# Side-chain replacements in a minibinder against PagR

This site on the transcriptional repressor PagR poses a problem of mixed chemistry. Its helices present methionine, leucine, isoleucine and alanine among lysines and acidic residues, so a binder has to cover nonpolar surface while leaving nearby charges paired or solvated.

Target sequence: MKEFSHMEDAAYMLKAIAHNTRLCIISLLAKNDELNVTEISEKLQCEQSLLSHHLTNMRARGVLNCRKEGKNCFYSLKNKKITKILDCIVQSCQSDE

Starting minibinder, 63 residues with three helices: SEEEEEEEESEEELERRLNIFLDLVDDPSEKSIRFFENLEKYMDDEESKKIIRAILKIKRKQQ

Computed backbone of the complex, before any changes:
Amino acid sequence: MKEFSHMEDAAYMLKAIAHNTRLCIISLLAKNDELNVTEISEKLQCEQSLLSHHLTNMRARGVLNCRKEGKNCFYSLKNKKITKILDCIVQSCQSDE
Amino acid sequence: SEEEEEEEESEEELERRLNIFLDLVDDPSEKSIRFFENLEKYMDDEESKKIIRAILKIKRKQQ
Repeated sequence: MKEFSHMEDAAYMLKAIAHNTRLCIISLLAKNDELNVTEISEKLQCEQSLLSHHLTNMRARGVLNCRKEGKNCFYSLKNKKITKILDCIVQSCQSDE
Repeated sequence: SEEEEEEEESEEELERRLNIFLDLVDDPSEKSIRFFENLEKYMDDEESKKIIRAILKIKRKQQ
């Protein structure tokens, strides 16, 4: 029963990040503590309404924090340990040995 | 399409889910390897499976 619950929790988090754009967002926020949607859009060259959709969903799923300053929302990683997943991806592509 | 509203989760529950997942990713044990092997079978989308395979590859190297 606990094992099954952890599986559902892990699946939930995986689906929240298993997207190329979302992995790029995580990578940017790992390097730049906080960014608003305009800054992320410029760095990724991604259309703002599509980007806003990803950011809003990622925040709602607990991957990102959003700090509001007037009309602006500044996004950051809720837990920087999430970058370990990026590390695994990069390392898995480098070498078989 | 009409999305009524997202299921509302408490910030505490969302943080708990994230922490559990990241702890499993960081766990070097064979139990963690078995967990992710089962999780790959559980998932129905290829993008999730690709991430799981990358995690497993690194964990197996740490054995």

All structures and outcomes here are computed predictions, and none has been checked by experiment. Each mutant is made from the incumbent, the best design so far. PagR residues are marked as the target's; all others belong to the binder.

## 1. R16I, R17K, M43F

The mutant R16I, R17K, M43F gives predicted affinity on a par with the starting design. In helix 1, K17 keeps the salt bridge to target D9 but loses target M13, and I16 gives up a faint contact. The loop residue F43 adds target L14 to the methionine's contacts, target A11 and K15. These effects may be small or may cancel, and none of the replacements is kept.

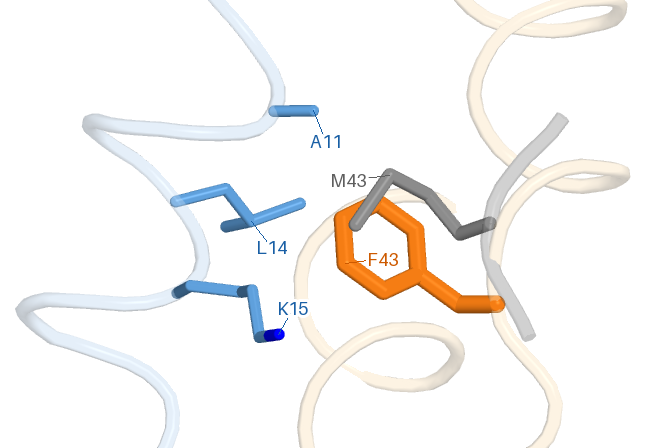
M43F beside target A11, L14 and K15, with the old side chain gray, the new one orange and target residues blue. These views use one predicted model apiece and draw its polar contacts as dashes; the discussion ignores those that don't recur across predictions.

## 2. R17H, I55A

If R17H with I55A is tested, it should come out level with the incumbent. H17 trades the salt bridge for a hydrogen bond to target D9 and gains a backbone hydrogen bond with target H6. In helix 3, A55 only grazes target C88, which isoleucine covers. The new polar contacts may offset lost packing, and the incumbent stays.

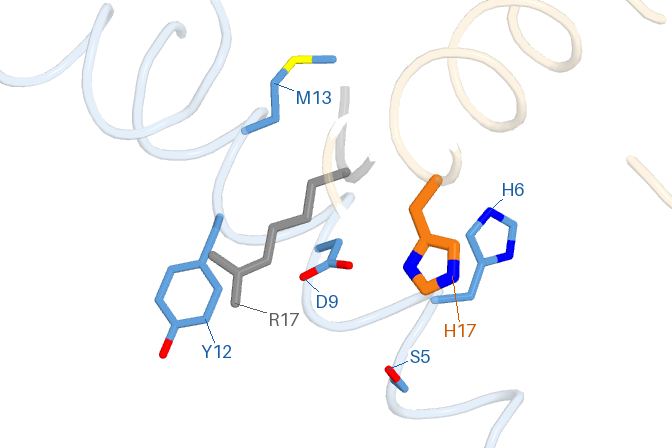
R17H near target H6, D9 and M13.

## 3. L14I, I52M

For L14I with I52M, predicted binding deteriorates. The binder's L14, in helix 1, lies against target Y12, R61 and G62, whereas I14 retains only the glycine. Isoleucine branches closer to the backbone and may fit this patch less well. M52 still meets target L14, though it could share the blame. Both are dropped.

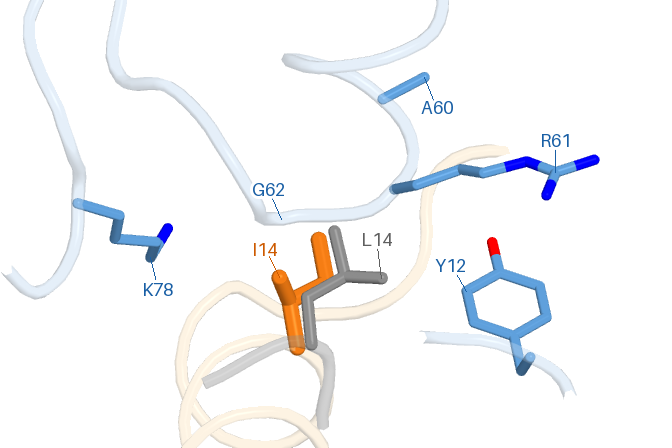
L14I among target Y12, R61 and G62.

## 4. I20Y, S48F, K61S

When it comes to I20Y, S48F and K61S, modelled binding gets worse. Y20 keeps target H6, and S61 loses a marginal contact with target S95. In helix 3, F48 presses on target K15 and A18, which serine only brushes, but M43 and E47 lose their packing on those residues. The ring may crowd its neighbours. The incumbent stands.

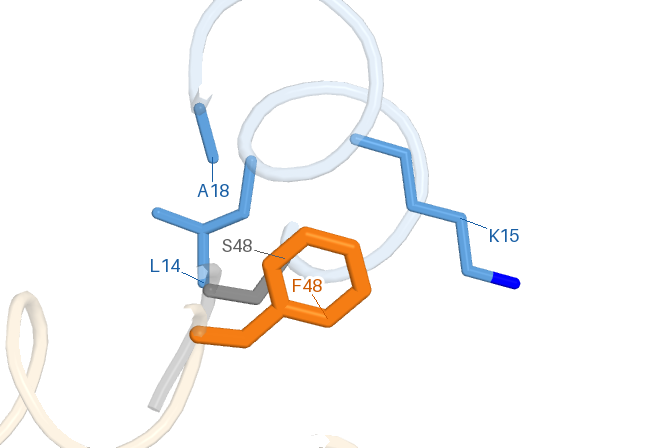
S48F facing target L14, K15 and A18.

## 5. L22S, I58S

Under L22S and I58S, predicted affinity goes down. L22 in helix 1 spans target N79, K81 and I82; serine reaches only the lysine, and nearby V25 loses target I85. S58 in helix 3 keeps target C88 and hydrogen-bonds to target Q91. That bond apparently cannot repay the lost nonpolar surface, and neither serine is kept.

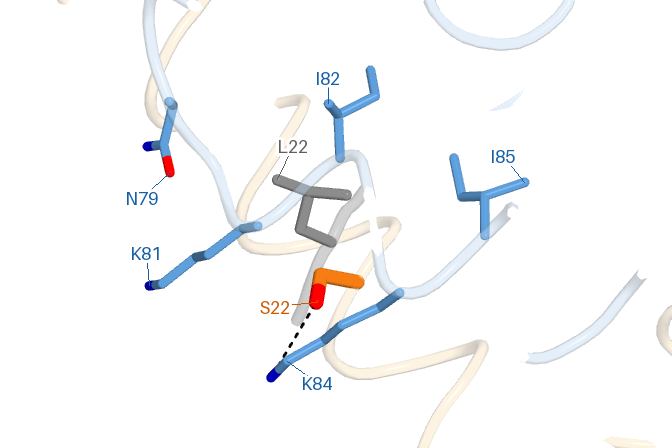
L22S near target N79, K81 and I82.

## 6. E15R, K57P

E15R with K57P versus the incumbent is a predicted tie. R15 brings a positive charge close to target K78. P57 loses the lysine's hydrogen bond to the backbone of target S92 and its salt bridge to target D96. I51 gains target I17, but the contacts do not clearly explain the tolerance. The incumbent is unchanged.

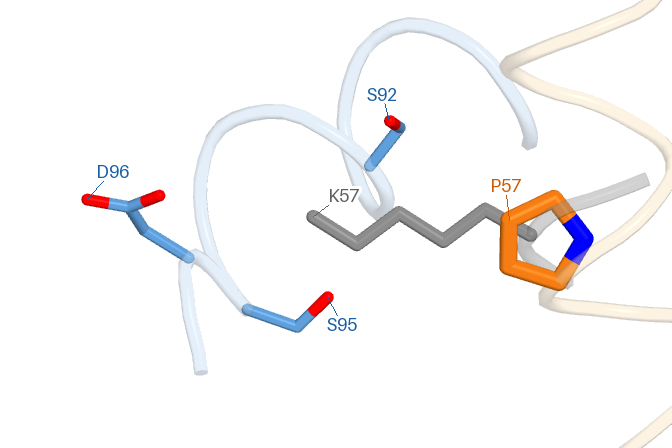
K57P alongside target S92, S95 and D96.

## 7. R17E, N38L

R17E with N38L yields parity in predicted affinity. E17 turns the salt bridge with target D9 into a meeting of like charges, while position 38 in helix 2 touches target M7 either way. Since lysine and histidine at 17 also appear in tied mutants, this salt bridge seems dispensable. Neither replacement is adopted.

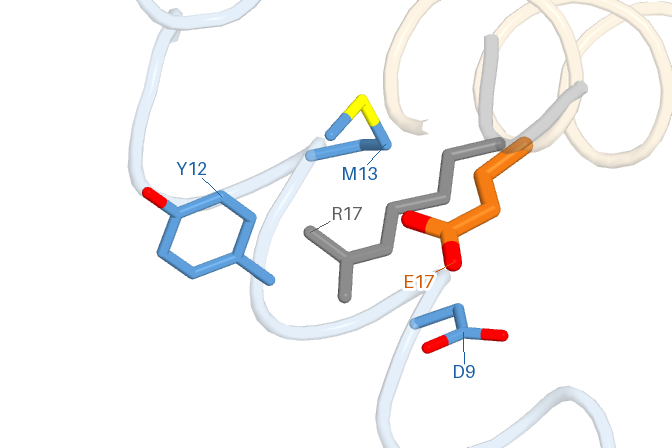
R17E near target D9, Y12 and M13.

## 8. E6I, L39W, K57S

If tested, E6I with L39W and K57S should fall far behind the incumbent. Position 6 has no lasting target contact, and S57 sheds bonds whose loss is tolerated in mutant 6. Suspicion therefore falls on W39 in helix 2. It meets target M7, A10, A11 and L14 just as leucine does, but may be too bulky there; Y42 loses target A11. The mutant is discarded.

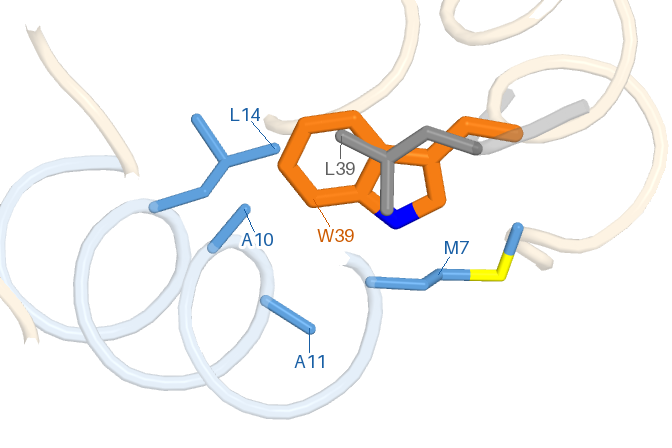
L39W against target M7, A10, A11 and L14.

## 9. L14I, R17Y, D45A

With L14I, R17Y and D45A, computed binding weakens. I14 this time keeps target Y12 and R61 but loses target G62. Y17 rests on target D9 and Y12 without a salt bridge, and A45 loses only glancing contacts. Both mutants carrying I14 fare worse, which suggests a preference for leucine without isolating it. The starting design remains the incumbent.

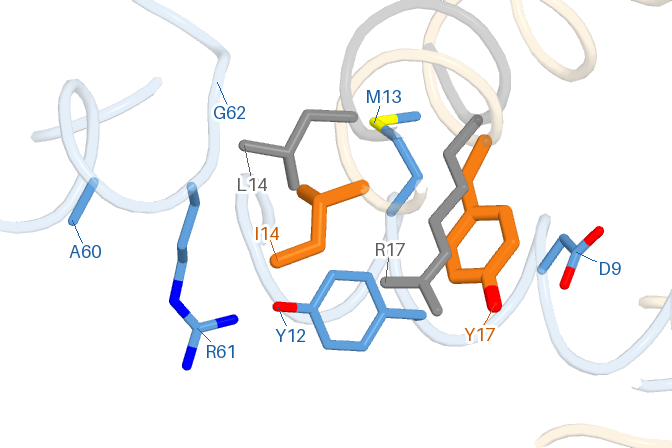
L14I and R17Y with target D9, Y12, R61 and G62.

## 10. Y42A, K61R

As for Y42A with K61R, predicted binding gets better. Near the end of helix 3, R61 forms a salt bridge with target D96, where lysine merely skims target S95. A42 surrenders most of the tyrosine's packing on target M7 and A11. The gain could come from the new charge pair, from less bulk on helix 2, or both. This mutant becomes the incumbent.

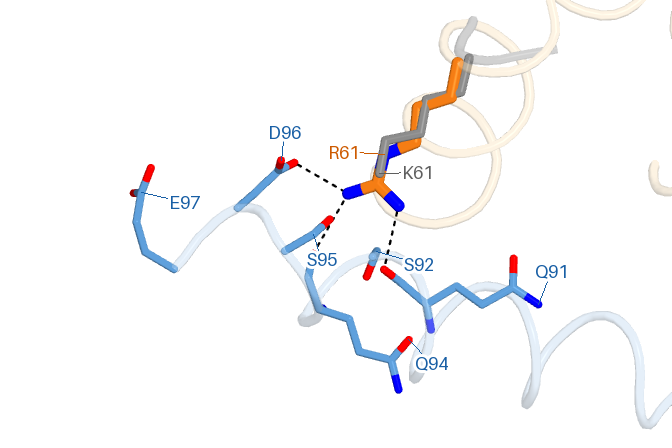
K61R near target S95, D96 and E97.

## 11. E47M, S48V

Under E47M and S48V, modelled affinity goes up. V48 settles against target L14, K15 and A18, which serine hardly reaches, and M47 keeps target A18 while removing a charge beside it. Valine plausibly fills the space without the crowding suspected of phenylalanine, although methionine may contribute too. Both are carried forward.

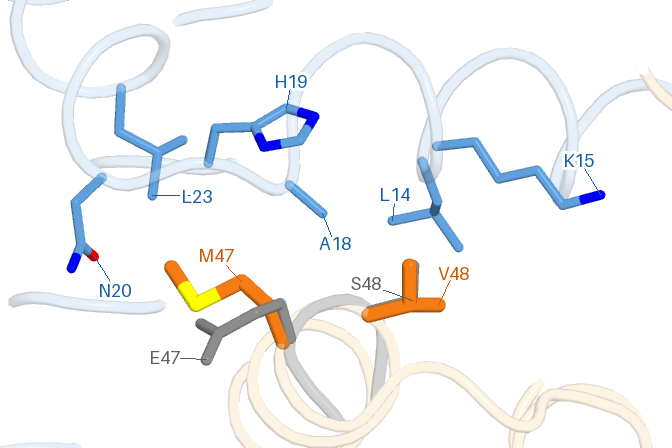
S48V and E47M beside target L14, K15 and A18.

## 12. E11F, L39G

Between E11F with L39G and the incumbent, the predicted advantage lies heavily with the incumbent. F11 in helix 1 forfeits a salt bridge to target K78 for a slight touch on target A60. G39 nearly loses target M7, and glycine also tends to destabilize helices. Either replacement could be costly, and both are dropped.

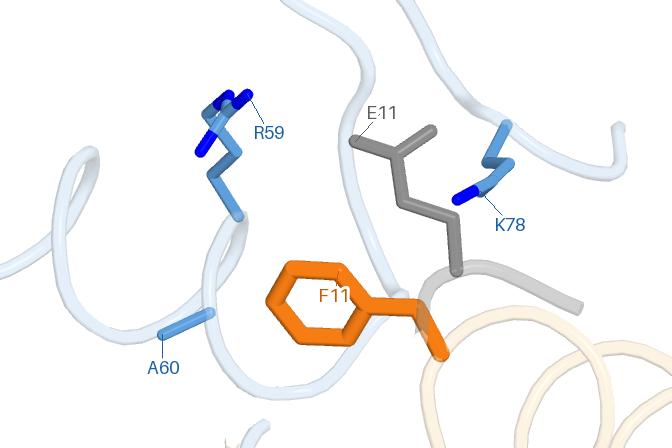
E11F near target R59, A60 and K78.

## 13. F35Y, L39F, V48P

The mutant F35Y, L39F, V48P brings a large loss of predicted affinity. F35 in helix 2 covers target H6, M7 and A10, whereas Y35 meets only target E3, perhaps because its hydroxyl resists burial. F39 touches more of the target than leucine does, which need not mean a better fit. P48 loses target K15 and may distort helix 3. None is kept.

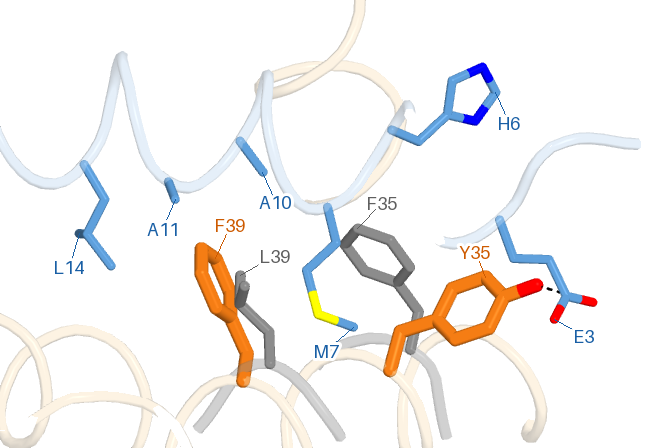
F35Y and L39F with target E3, H6, M7, A10 and L14.

## 14. N19F, L39R, A54S

N19F with L39R and A54S is expected to finish far behind the incumbent. F19 loses the hydrogen bond to target N79, while S54 keeps target I89 and adds target C88. R39 brings a charge to nonpolar target M7 and A11 and scarcely engages them. Every mutant that replaces L39 suffers badly, pointing to a need for leucine, though it never changes alone. The incumbent holds.

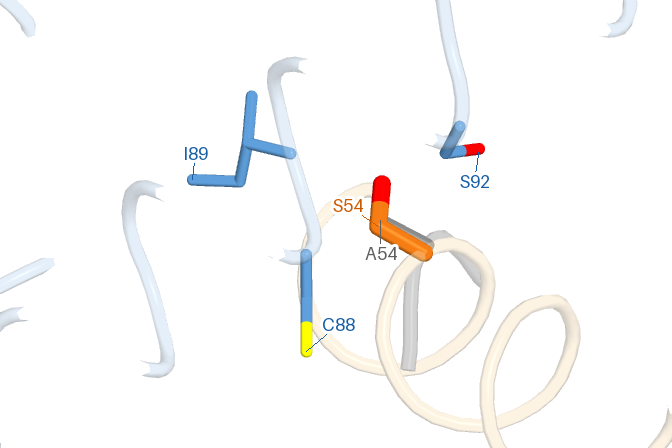
A54S beside target C88, I89 and S92.

## 15. L22V, V48P

For L22V with V48P, predicted binding declines. The shorter V22 holds target K81 and I82 but misses target N79. P48 retains target A18 while losing target L14 and K15. Thinner packing at both sites probably outweighs the contacts gained by N38, L39 and M43, and the mutant is set aside.

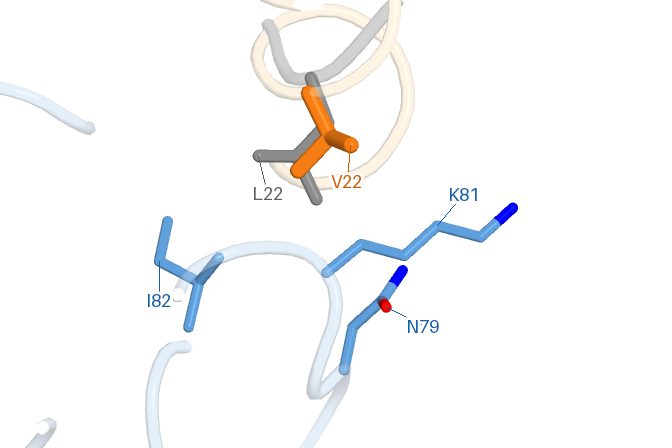
L22V against target N79, K81 and I82.

## 16. E2D, E9L, F21L

Turning to E2D, E9L and F21L, modelled binding gets better. The loop residue L9 lies against target Y12, which glutamate hardly touches, and a nonpolar side chain suits that ring. L21 in helix 1 preserves the phenylalanine's contacts with target A10, M13, L14 and I85, while D2 stays off the interface. R16 also gains a salt bridge to target D9. The credit cannot be divided, and all three replacements join the incumbent.

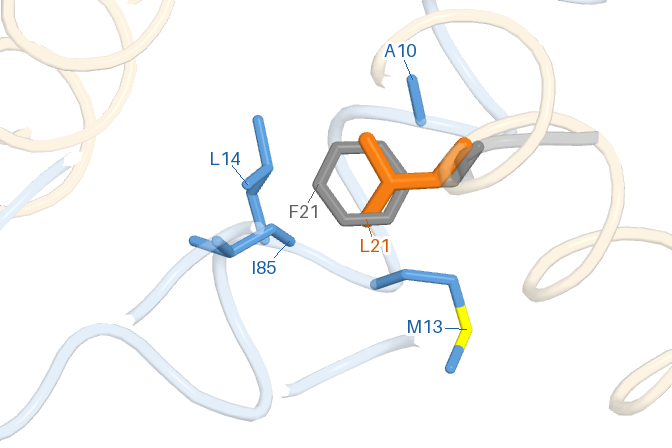
F21L among target A10, M13, L14 and I85.

## 17. L9V, I52Y

Under L9V and I52Y, predicted affinity goes down sharply. The shorter V9 all but loses target Y12. I52 in helix 3 sits against target L14, but Y52 makes no stable target contact, possibly because its ring cannot fit the same space. Both nonpolar contacts suffer, and neither replacement is kept.

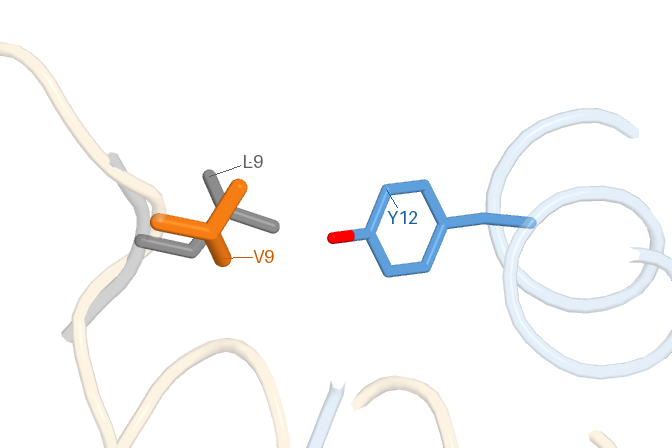
L9V next to target Y12.

## The final design and what PagR wants

The best design is mutant 16, which carries E2D, E9L, F21L, Y42A, E47M, S48V and K61R and is predicted to bind far better than the start.

Final sequence: SDEEEEEELSEEELERRLNILLDLVDDPSEKSIRFFENLEKAMDDEMVKKIIRAILKIKRRQQ

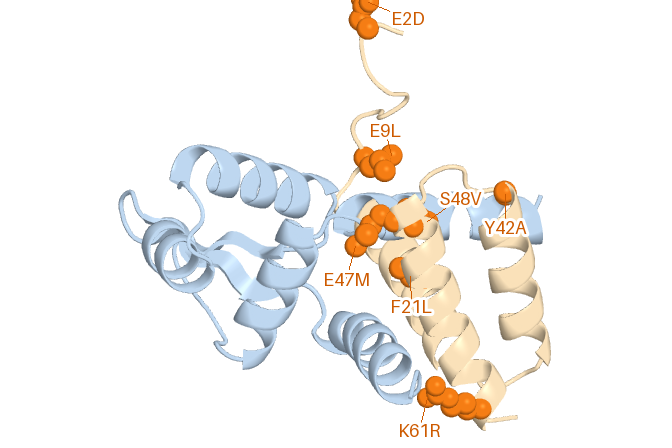
The final complex, with PagR pale blue, the binder pale orange and side chains that differ from the start as orange spheres.

The predictions favor a largely aliphatic interface with closely matched side-chain sizes, although every positional preference is inferred from combined replacements. On helix 1, that means leucine at 14 against target Y12, R61 and G62, leucine at 21 between target M13 and I85, and leucine at 22 against target N79, K81 and I82. Helix 2 presents F35 and L39 to target M7, and helix 3 brings V48 and I52 to target L14. Leucine at 9, alanine at 42, methionine at 47 and arginine at 61 accompany gains, though the salt bridge from R61 is absent in the final model.

Charged positions 17 and 57 appear more forgiving. The predictions disfavor mutants that replace L39, put isoleucine at 14, shorten the leucine at 9 or 22, or introduce tyrosine at 35 or 52, as well as those with phenylalanine or proline at 48.